# An antibody Fv against primosomal replication protein N

The surface covered by this antibody was a set of strands and a loop on primosomal replication protein N from Neisseriaceae. It offered a compact proline-serine-glycine turn, with aliphatic and basic side chains nearby.

Target sequence: MENQFVLTAVLHKVGTVRYSPSGVPILDVVLQHSSRQQENGILHQVKFELPAKIIGQNAQAWQQKAGETVTVRGFLTQKSMRQFSPMLHIQHITEYKG

Starting Fv: VH: QVQLQQSGAELVRPGTSVKISCKASGYTFTDYGMGWVKQRPGHGLEWIGDIDLGDGEINYNEKFKGKATLTADTSSSTAYMQLSSLTSEDSAVYFCATAIGRSSYWGQGTTLTVSS VL: DIQMTQSSSSFSVSLGDRTTITCKASEDIGSMLAWFQQKPGNAPRLLISGASSLQTGVPSRFSGSGSGKDYTLSITSLQTEDVATYYCQQTYILNSTFGGGTKLEIK

Computed backbone of the complex, before any changes:
Amino acid sequence: MENQFVLTAVLHKVGTVRYSPSGVPILDVVLQHSSRQQENGILHQVKFELPAKIIGQNAQAWQQKAGETVTVRGFLTQKSMRQFSPMLHIQHITEYKG
Amino acid sequence: QVQLQQSGAELVRPGTSVKISCKASGYTFTDYGMGWVKQRPGHGLEWIGDIDLGDGEINYNEKFKGKATLTADTSSSTAYMQLSSLTSEDSAVYFCATAIGRSSYWGQGTTLTVSS
Amino acid sequence: DIQMTQSSSSFSVSLGDRTTITCKASEDIGSMLAWFQQKPGNAPRLLISGASSLQTGVPSRFSGSGSGKDYTLSITSLQTEDVATYYCQQTYILNSTFGGGTKLEIK
């Protein structure tokens, strides 16, 4: 079953690299999105924040990149067993250049 | 002082299940993950899986899916690993481990013997 | 899966000597490699992370090097307390894997 999410957003908050119990680097971020979206003839101003994580080599590459605009692709899951709000697992991340 | 205290040695029969505990102290349990490692006598180390206690995500080594089940009780700061359908291949020392900052902390190990 | 190979299962070495332990990954792991020391009856102890970053409290006679697929742990001026089994571990992907171990023995 497909679970693929693509978003252009600002790296609004960028944590410090932490490590899984096996030593794999993890970077926690908060994505901030703002856009205009058309729906059924109405123009919506859309704003939201989305917690996300980057696992592996990209965690180190992006840890000092807070404030940059990025295009991310990944999959959504619940934030935790006790929190049903979504979190994005980023599989691909690139600088957004317009 | 960070400590991981594991439950004691187990002697069990094939086909049964066992649940090994790992009680954490000296740090905020829910801020970190807990991993589990298998070591057979005279063999290397195998990563079984880990549980992130902040978001509840569980990652299994494919070899241990269906064999191991990882859980935790945050009120007692205790992580658990259940091993099911035990065979002699499951006889090993099992460790829990966590990473805090740049440091690694390991339990003392739990010896499991599966004997008919 | 990423396979980690330690070609030597054991070495016999003299006190005070320099020795090296090698570890080869089945693919480029970007220096995301750890070294552990384990003595009988004890849990593994992390010595080095990121291929070359020495952990606090680990003697400076230990060092790590390498990149790509090929990594080494060096011990200069071997001491009696260095007699142990040494494991490498890739930390590149979440399905982390260990080498088979290399046991150091005293001649």
């Amino acid at each position: 079953m497909e679970n693929q999410f693509v978003l252009t957003a600002v790296l609004h908050k960028v944590g410090t690299v932490r490590y899984s119990p096996s030593g794999v680097p993890i970077l926690d971020v908060v994505l901030q999105h703002s856009s205009r979206q058309q729906e059924n003839g109405i123009l919506h101003q859309v704003k939201f924040e989305l917690p996300a994580k980057i696992i592996g080599q990209n965690a180190q590459a992006w840890q000092q990149k807070a404030g940059e605009t990025v295009t991310v692709r990944g999959f959504l899951t619940q934030k935790s067993m006790r929190q049903f709000s979504p979190m994005l697992h980023i599989q691909h991340i690139t600088e957004y250049k317009g | 002082q960070v400590q991981l205290q594991q439950s004691g040695a187990e002697l069990v029969r094939p086909g049964t299940s066992v649940k090994i505990s790992c009680k954490a102290s000296g740090y905020t349990f829910t801020d970190y993950g807990m991993g589990w490692v298998k070591q057979r006598p005279g063999h290397g180390l195998e990563w079984i899986g880990d549980i992130d206690l902040g978001d509840g995500e569980i990652n299994y080594n494919e070899k241990f899916k269906g064999k191991a089940t990882l859980t935790a009780d945050t009120s007692s700061s205790t992580a658990y690993m259940q091993l099911s359908s035990l065979t002699s291949e499951d006889s090993a020392v099992y460790f829990c481990a966590t990473a805090i900052g740049r440091s690694s902390y390991w339990g003392q190990g739990t010896t499991l013997t599966v004997s008919s | 899966d990423i396979q980690m190979t330690q070609s030597s299962s054991s070495f016999s070495v003299s006190l005070g000597d320099r020795t090296t332990i090698t570890c080869k990954a089945s693919e480029d792991i970007g220096s995301m490699l750890a070294w552990f020391q384990q003595k009988p009856g004890n849990a593994p102890r992390l010595l080095i992370s990121g291929a070359s970053s020495l952990q606090t409290g680990v003697p400076s006679r230990f060092s790590g090097s390498g990149s790509g697929k090929d990594y080494t742990l060096s011990i200069t001026s071997l001491q009696t307390e260095d007699v142990a089994t040494y494991y490498c571990q890739q930390t590149y992907i979440l399905n982390s894997t260990f080498g088979g171990g290399t046991k150091l023995e005293i001649k």

All structures and outcomes here were computed, and none came from an assay. H: and L: mark the binder's heavy and light chains, target residues have no prefix, and numbering is sequential along each chain.

Initially, H:Trp47, H:Asp50 and H:Ala99 gathered around Pro21, while H:Asp52 and H:Asp55 formed salt bridges with Arg18 and Lys53, respectively. Each step applied script-chosen swaps to the parent, the best design up to that point.

## Step 1: H:Gly33→Lys/L:Gly30→Arg/L:Thr91→Ile

H:Gly33 grazed Pro21, L:Gly30 grazed Gln57, and L:Thr91 rested against Gly23. The variant ranked worse than the parent. No reliable pose emerged, so contacts could not explain the decline.

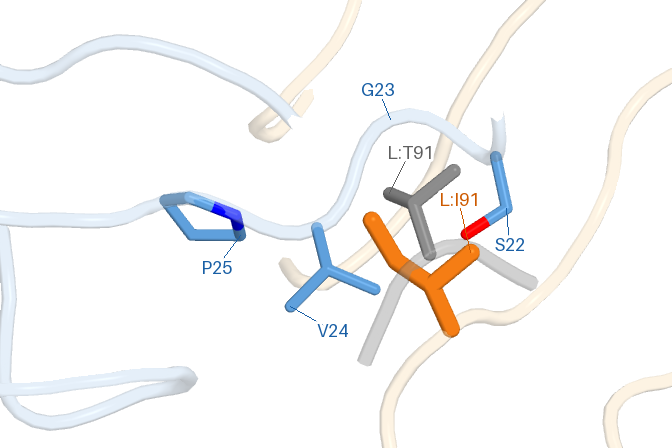
L:Thr91→Ile beside Gly23 and Val24, with the old side chain gray, the new one orange and target residues blue. Only one of the repeated predictions is pictured each time, with dashes for its possible hydrogen bonds; some don't hold up in repeat predictions, and the text doesn't count them.

## Step 2: H:Asn59→Phe/L:Met32→Ser

H:Asn59 had no stable partner, whereas L:Met32 lay against Pro25 and Gln57. The pair was predicted to be advantageous and was carried forward. Neither new side chain held a steady target contact, but H:Glu57 gained a hydrogen bond to His89, suggesting an indirect benefit.

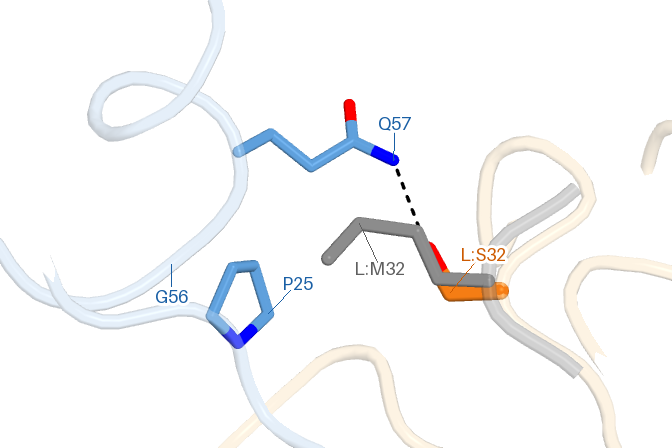
L:Met32→Ser near Pro25 and Gln57.

## Step 3: H:Asp50→Thr/L:Leu94→Val

H:Asp50 sat against Pro21, and L:Leu94 against Val24. This design was predicted to bind far worse and was dropped. Its placement was uncertain; the β-branched replacements may have fitted poorly around the turn.

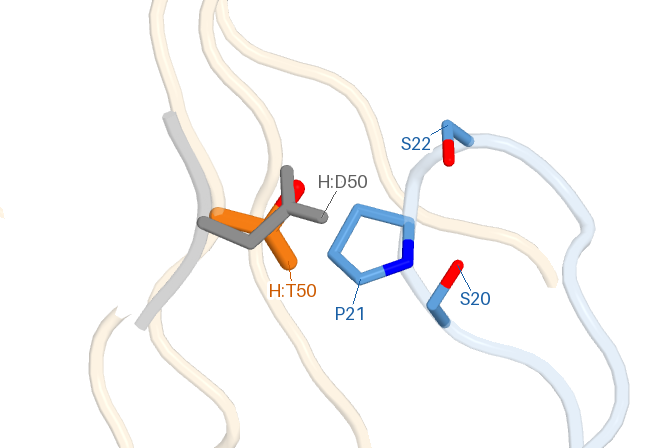
H:Asp50→Thr by Pro21, overlaid on the parent's pose.

## Step 4: H:Gly33→Phe/L:Leu94→Tyr

H:Gly33 only brushed Pro21, while L:Leu94 still leaned on Val24. The result was a better predicted binder and became the parent. In a shifted pose, H:Phe33 packed against Arg18 and Ile26, while L:Tyr94 found no steady partner. H:Phe59 reached His89 and H:Ala97 met Pro21, although H:Trp47 left Ser22, H:Asp50 left Pro21, and H:Asp55 lost a backbone hydrogen bond to Met81. The H:Phe33 ring plausibly covered nonpolar surface beyond glycine's reach, but neither swap was tested alone.

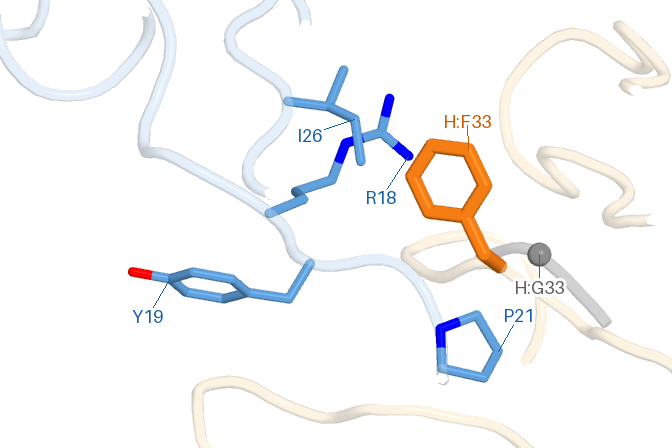
H:Gly33→Phe among Arg18, Pro21 and Ile26.

## Step 5: H:Asp52→Leu/L:Ser31→Leu

H:Asp52 formed salt bridges with Arg18 and Lys53, close to the like-charged Asp28; L:Ser31 had no lasting contact. With both leucines, the design ranked far worse. It lacked a dependable pose, perhaps because a hydrocarbon could not replace a carboxylate between basic residues.

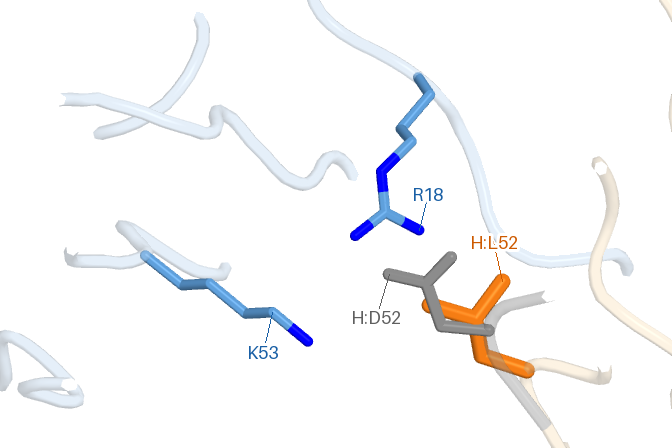
H:Asp52→Leu beside Arg18 and Lys53.

## Step 6: H:Asp31→Lys/H:Phe33→Gly/L:Tyr94→Ile

H:Asp31 skimmed Arg18, H:Phe33 covered Arg18 and Ile26, and L:Tyr94 was unengaged. These swaps were predicted to be severely damaging. L:Ile94 reached Val24 and Ile55, but H:Lys31 held nothing, H:Gly33 merely grazed Pro21, and H:Asp52 lost Lys53. Removing the phenyl ring probably contributed, as might adding positive charge near Arg18.

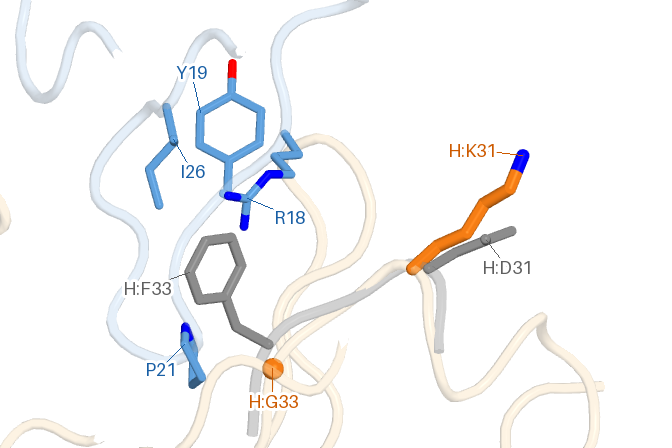
H:Phe33→Gly/H:Asp31→Lys near Arg18, Pro21 and Ile26.

## Step 7: H:Phe33→Trp/L:Ser32→Gly/L:Tyr94→Met

In the parent, H:Phe33 lay on Arg18 and Ile26, L:Ser32 brushed Gln57, and L:Tyr94 lacked a partner. The variant was far inferior by the score. H:Trp33 kept Ile26 but exchanged Arg18 for Ser20, and neither new light-chain residue engaged the target. The larger indole may have suited this site less well.

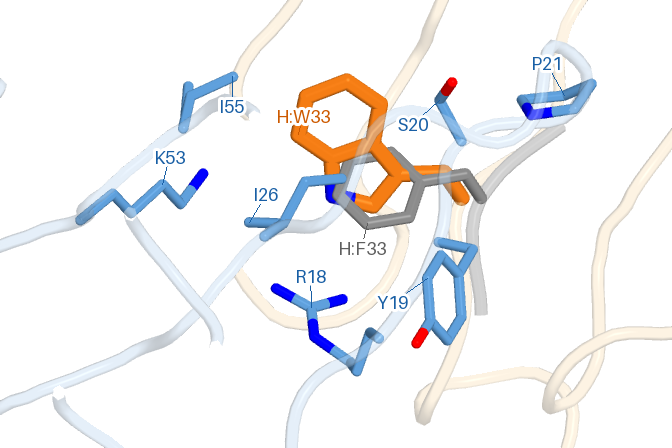
H:Phe33→Trp among Arg18, Ser20 and Ile26.

## Step 8: L:Ser31→Phe/L:Gly50→Leu/L:Tyr94→Phe

L:Gly50 lightly touched Gln57, while L:Ser31 and L:Tyr94 made no steady contact. A poorer predicted binder resulted. Of the new residues, only L:Phe94 found a partner, Val24, and H:Ala97 lost Pro21. The added hydrophobic surface seemingly went largely unused.

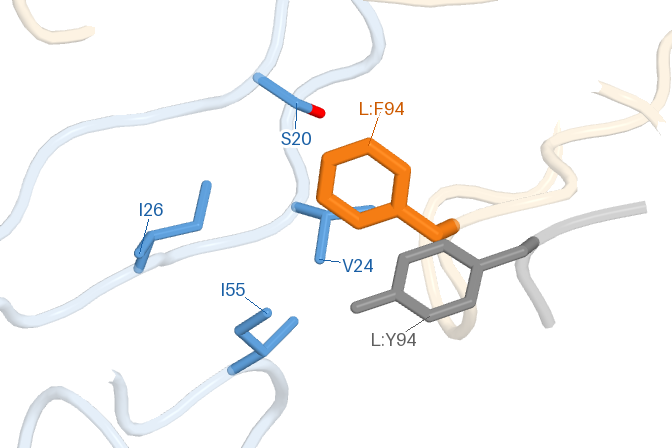
L:Tyr94→Phe near Val24, with the parent overlaid on the new pose.

## Step 9: H:Glu57→Trp/H:Phe59→Leu/H:Gly101→Tyr

H:Glu57 formed a salt bridge with Lys53, hydrogen-bonded to His89 and touched Met87. H:Phe59 covered Ile55 and His89, and H:Gly101 grazed Tyr19. The combination ranked far worse. The pose moved, putting H:Trp57 against Ile55, Phe75 and His89 and H:Leu59 against Val24, with H:Tyr101 unengaged. The new packing apparently could not repay the lost polar bonds.

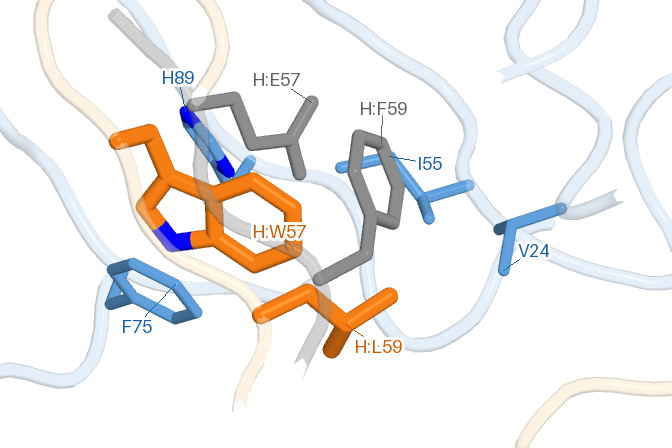
H:Glu57→Trp/H:Phe59→Leu near Val24, Ile55 and His89, with the parent overlaid on the new pose.

## Step 10: H:Asp31→Tyr/H:Asp52→Trp/L:Gln89→Tyr

H:Asp31 brushed Arg18, H:Asp52 paired with Arg18 and Lys53, and L:Gln89 hydrogen-bonded to Ser22. Predicted binding was far worse. No trustworthy pose was found, but the bulky rings may have disrupted these polar pairings.

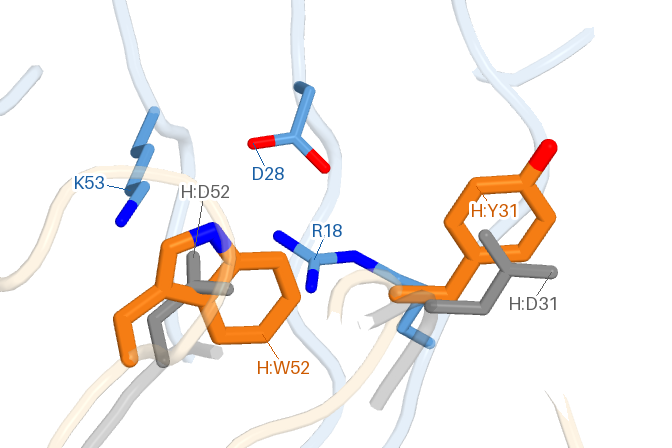
H:Asp52→Trp/H:Asp31→Tyr near Arg18, Asp28 and Lys53, overlaid on the parent's pose.

## Step 11: H:Phe33→Tyr/H:Gly35→Asn/L:Tyr94→His

H:Phe33 rested on Arg18 and Ile26, H:Gly35 just reached Pro21, and L:Tyr94 had no stable contact. This was a much poorer predicted binder. It could not be placed reliably, leaving crowding near Pro21 only a possible cause.

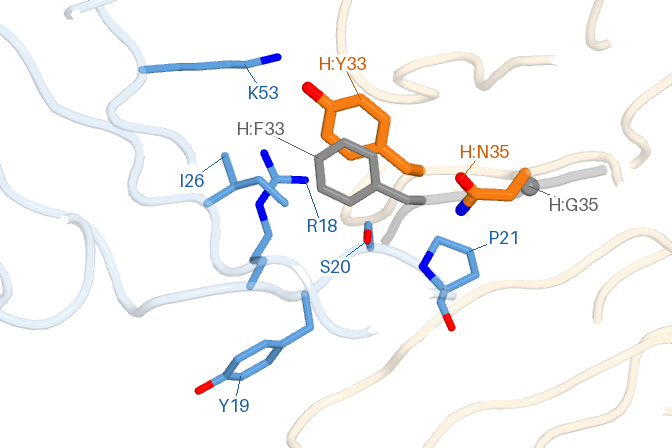
H:Phe33→Tyr/H:Gly35→Asn near Arg18, Pro21 and Ile26, overlaid on the parent's pose.

## Step 12: H:Ala99→Ser/L:Gly30→Thr

H:Ala99 lay against Tyr19, and L:Gly30 skimmed Gln57. The pair ranked far worse. H:Ser99 kept Tyr19 and hydrogen-bonded to the Ser20 backbone, L:Thr30 bonded to Gln57, and H:Asp50 replaced H:Ala97 against Pro21. These contacts did not explain so large a drop.

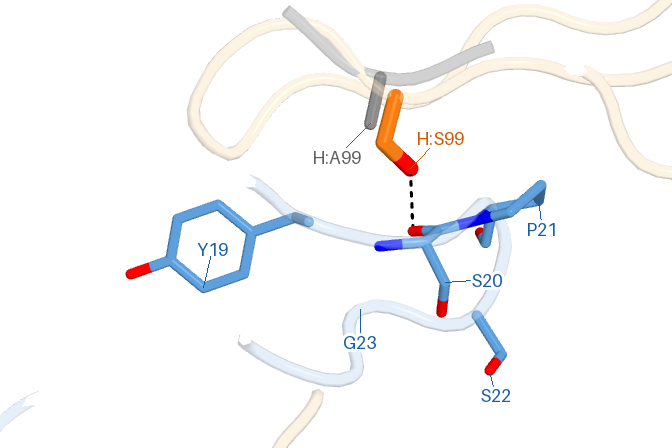
H:Ala99→Ser beside Tyr19 and Ser20.

## Step 13: H:Gly35→Ala/L:Ser49→Asn

H:Gly35 grazed Pro21, while the framework residue L:Ser49 sat against Gly23. The swaps were predicted to be highly damaging. No convincing pose remained, possibly because the space around the turn could not accept larger residues here.

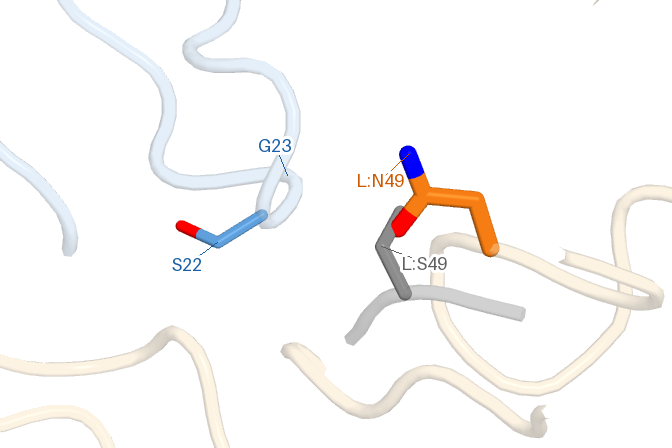
L:Ser49→Asn beside Ser22 and Gly23.

## Step 14: H:Glu57→Leu/H:Ala97→Met

H:Glu57 engaged Lys53, Met87 and His89, and H:Ala97 touched Pro21. By the score, the variant was far inferior. H:Leu57 settled against Ile55 and His89 and H:Met97 kept Pro21, but the pose shifted and H:Phe33 left Arg18. Both also happened in step 9, suggesting that the glutamate helped orient the binder.

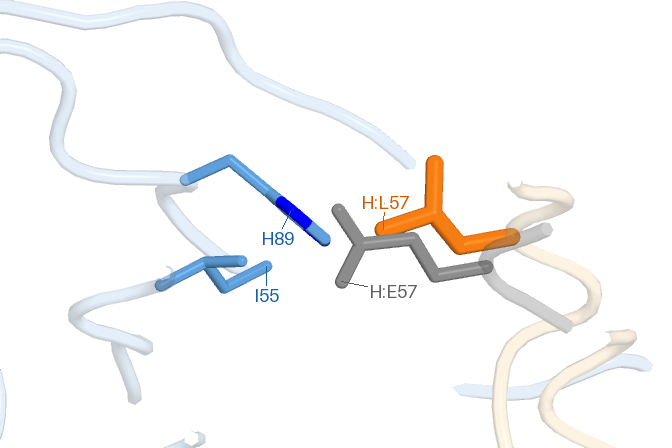
H:Glu57→Leu near Ile55 and His89, with the parent overlaid on the new pose.

## Step 15: H:Asp31→Gly/H:Ala99→Thr/H:Gly101→Asp

H:Ala99 leaned on Tyr19, while H:Asp31 and H:Gly101 brushed Arg18 and Tyr19, respectively. The swaps were predicted to be tolerated, ranking about level with the parent, which was retained. H:Thr99 packed against Pro21 and hydrogen-bonded to its backbone, H:Ala97 lost Pro21, and the glancing contacts persisted. Gains and losses may have cancelled.

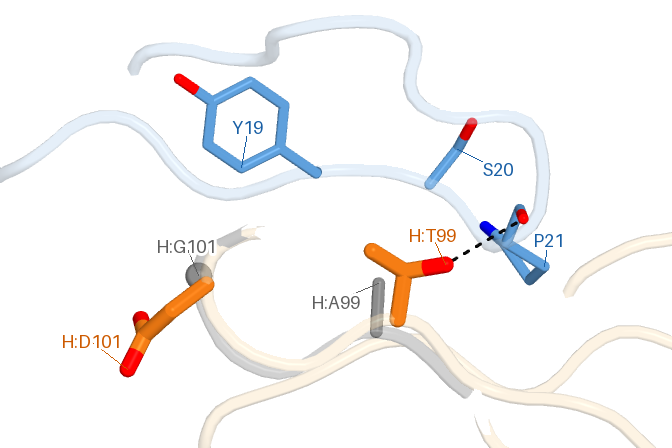
H:Ala99→Thr/H:Gly101→Asp beside Tyr19 and Pro21.

## Step 16: H:Tyr32→Glu/H:Gly54→Arg/L:Ser96→Phe

H:Tyr32 skimmed Arg18; neither H:Gly54 nor L:Ser96 had a steady partner. The variant was predicted to bind better and was kept. H:Arg54 formed a salt bridge with Asp28 and lay against Arg18 despite their like charges. L:Phe96 covered Ser22 and Val24 as L:Phe36 left Ser22. H:Glu32 only grazed Arg18, which gained a hydrogen bond to the H:Asp31 backbone. Both charge pairing and added packing may have helped, though their effects were not separated.

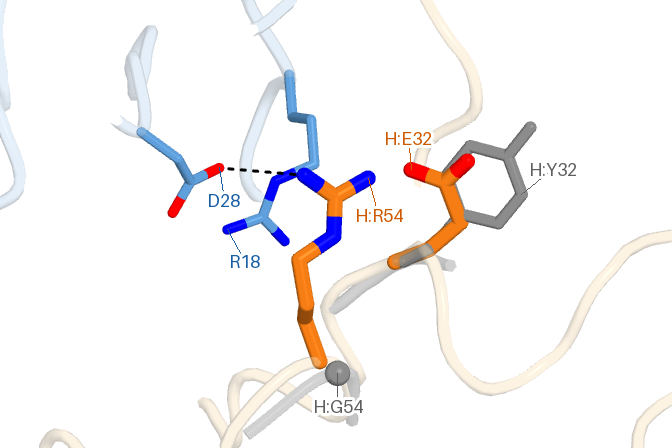
H:Gly54→Arg/H:Tyr32→Glu beside Arg18 and Asp28.

## The resulting design

The best design came from step 16 and also carried the swaps of steps 2 and 4. It ranked far better than the start, with a confidently predicted interface.

Final Fv: VH: QVQLQQSGAELVRPGTSVKISCKASGYTFTDEFMGWVKQRPGHGLEWIGDIDLRDGEIFYNEKFKGKATLTADTSSSTAYMQLSSLTSEDSAVYFCATAIGRSSYWGQGTTLTVSS VL: DIQMTQSSSSFSVSLGDRTTITCKASEDIGSSLAWFQQKPGNAPRLLISGASSLQTGVPSRFSGSGSGKDYTLSITSLQTEDVATYYCQQTYIYNFTFGGGTKLEIK

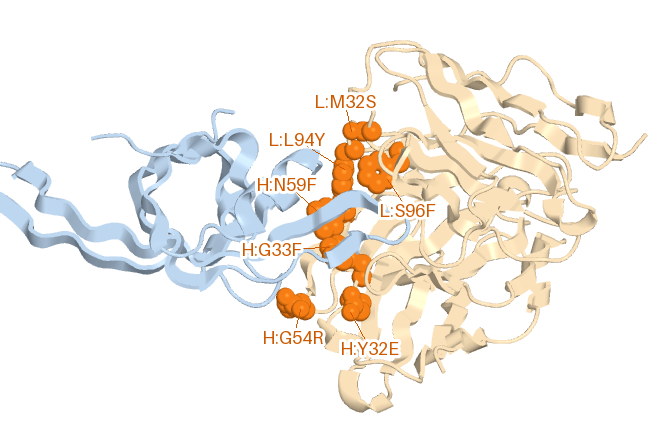
The final complex, with the target pale blue, the binder pale orange and side chains differing from the start as orange spheres.

## What the target wants

The predictions favored an acidic CDR-H2, with H:Asp52, H:Asp55 and H:Glu57 around Lys53, H:Asp52 also serving Arg18, and a basic H:Arg54 facing Asp28. They also favored phenylalanines on the neighboring surfaces: H:Phe33 over Arg18 and Ile26, H:Phe59 over Ile55 and His89, and L:Phe96 over Ser22 and Val24. Around the turn, the preferred designs kept small residues at H:Gly35, H:Ala97, H:Ala99 and L:Ser49, with L:Gln89 hydrogen-bonding to Ser22.

The changes to avoid, by these predictions, were hydrophobic replacements for H:Asp52 or H:Glu57, enlargement of H:Gly35, and exchange of H:Phe33, even for another aromatic. Extra hydrogen bonds did not guarantee a better rank. Because every step combined swaps, each preference for a single position remained an inference.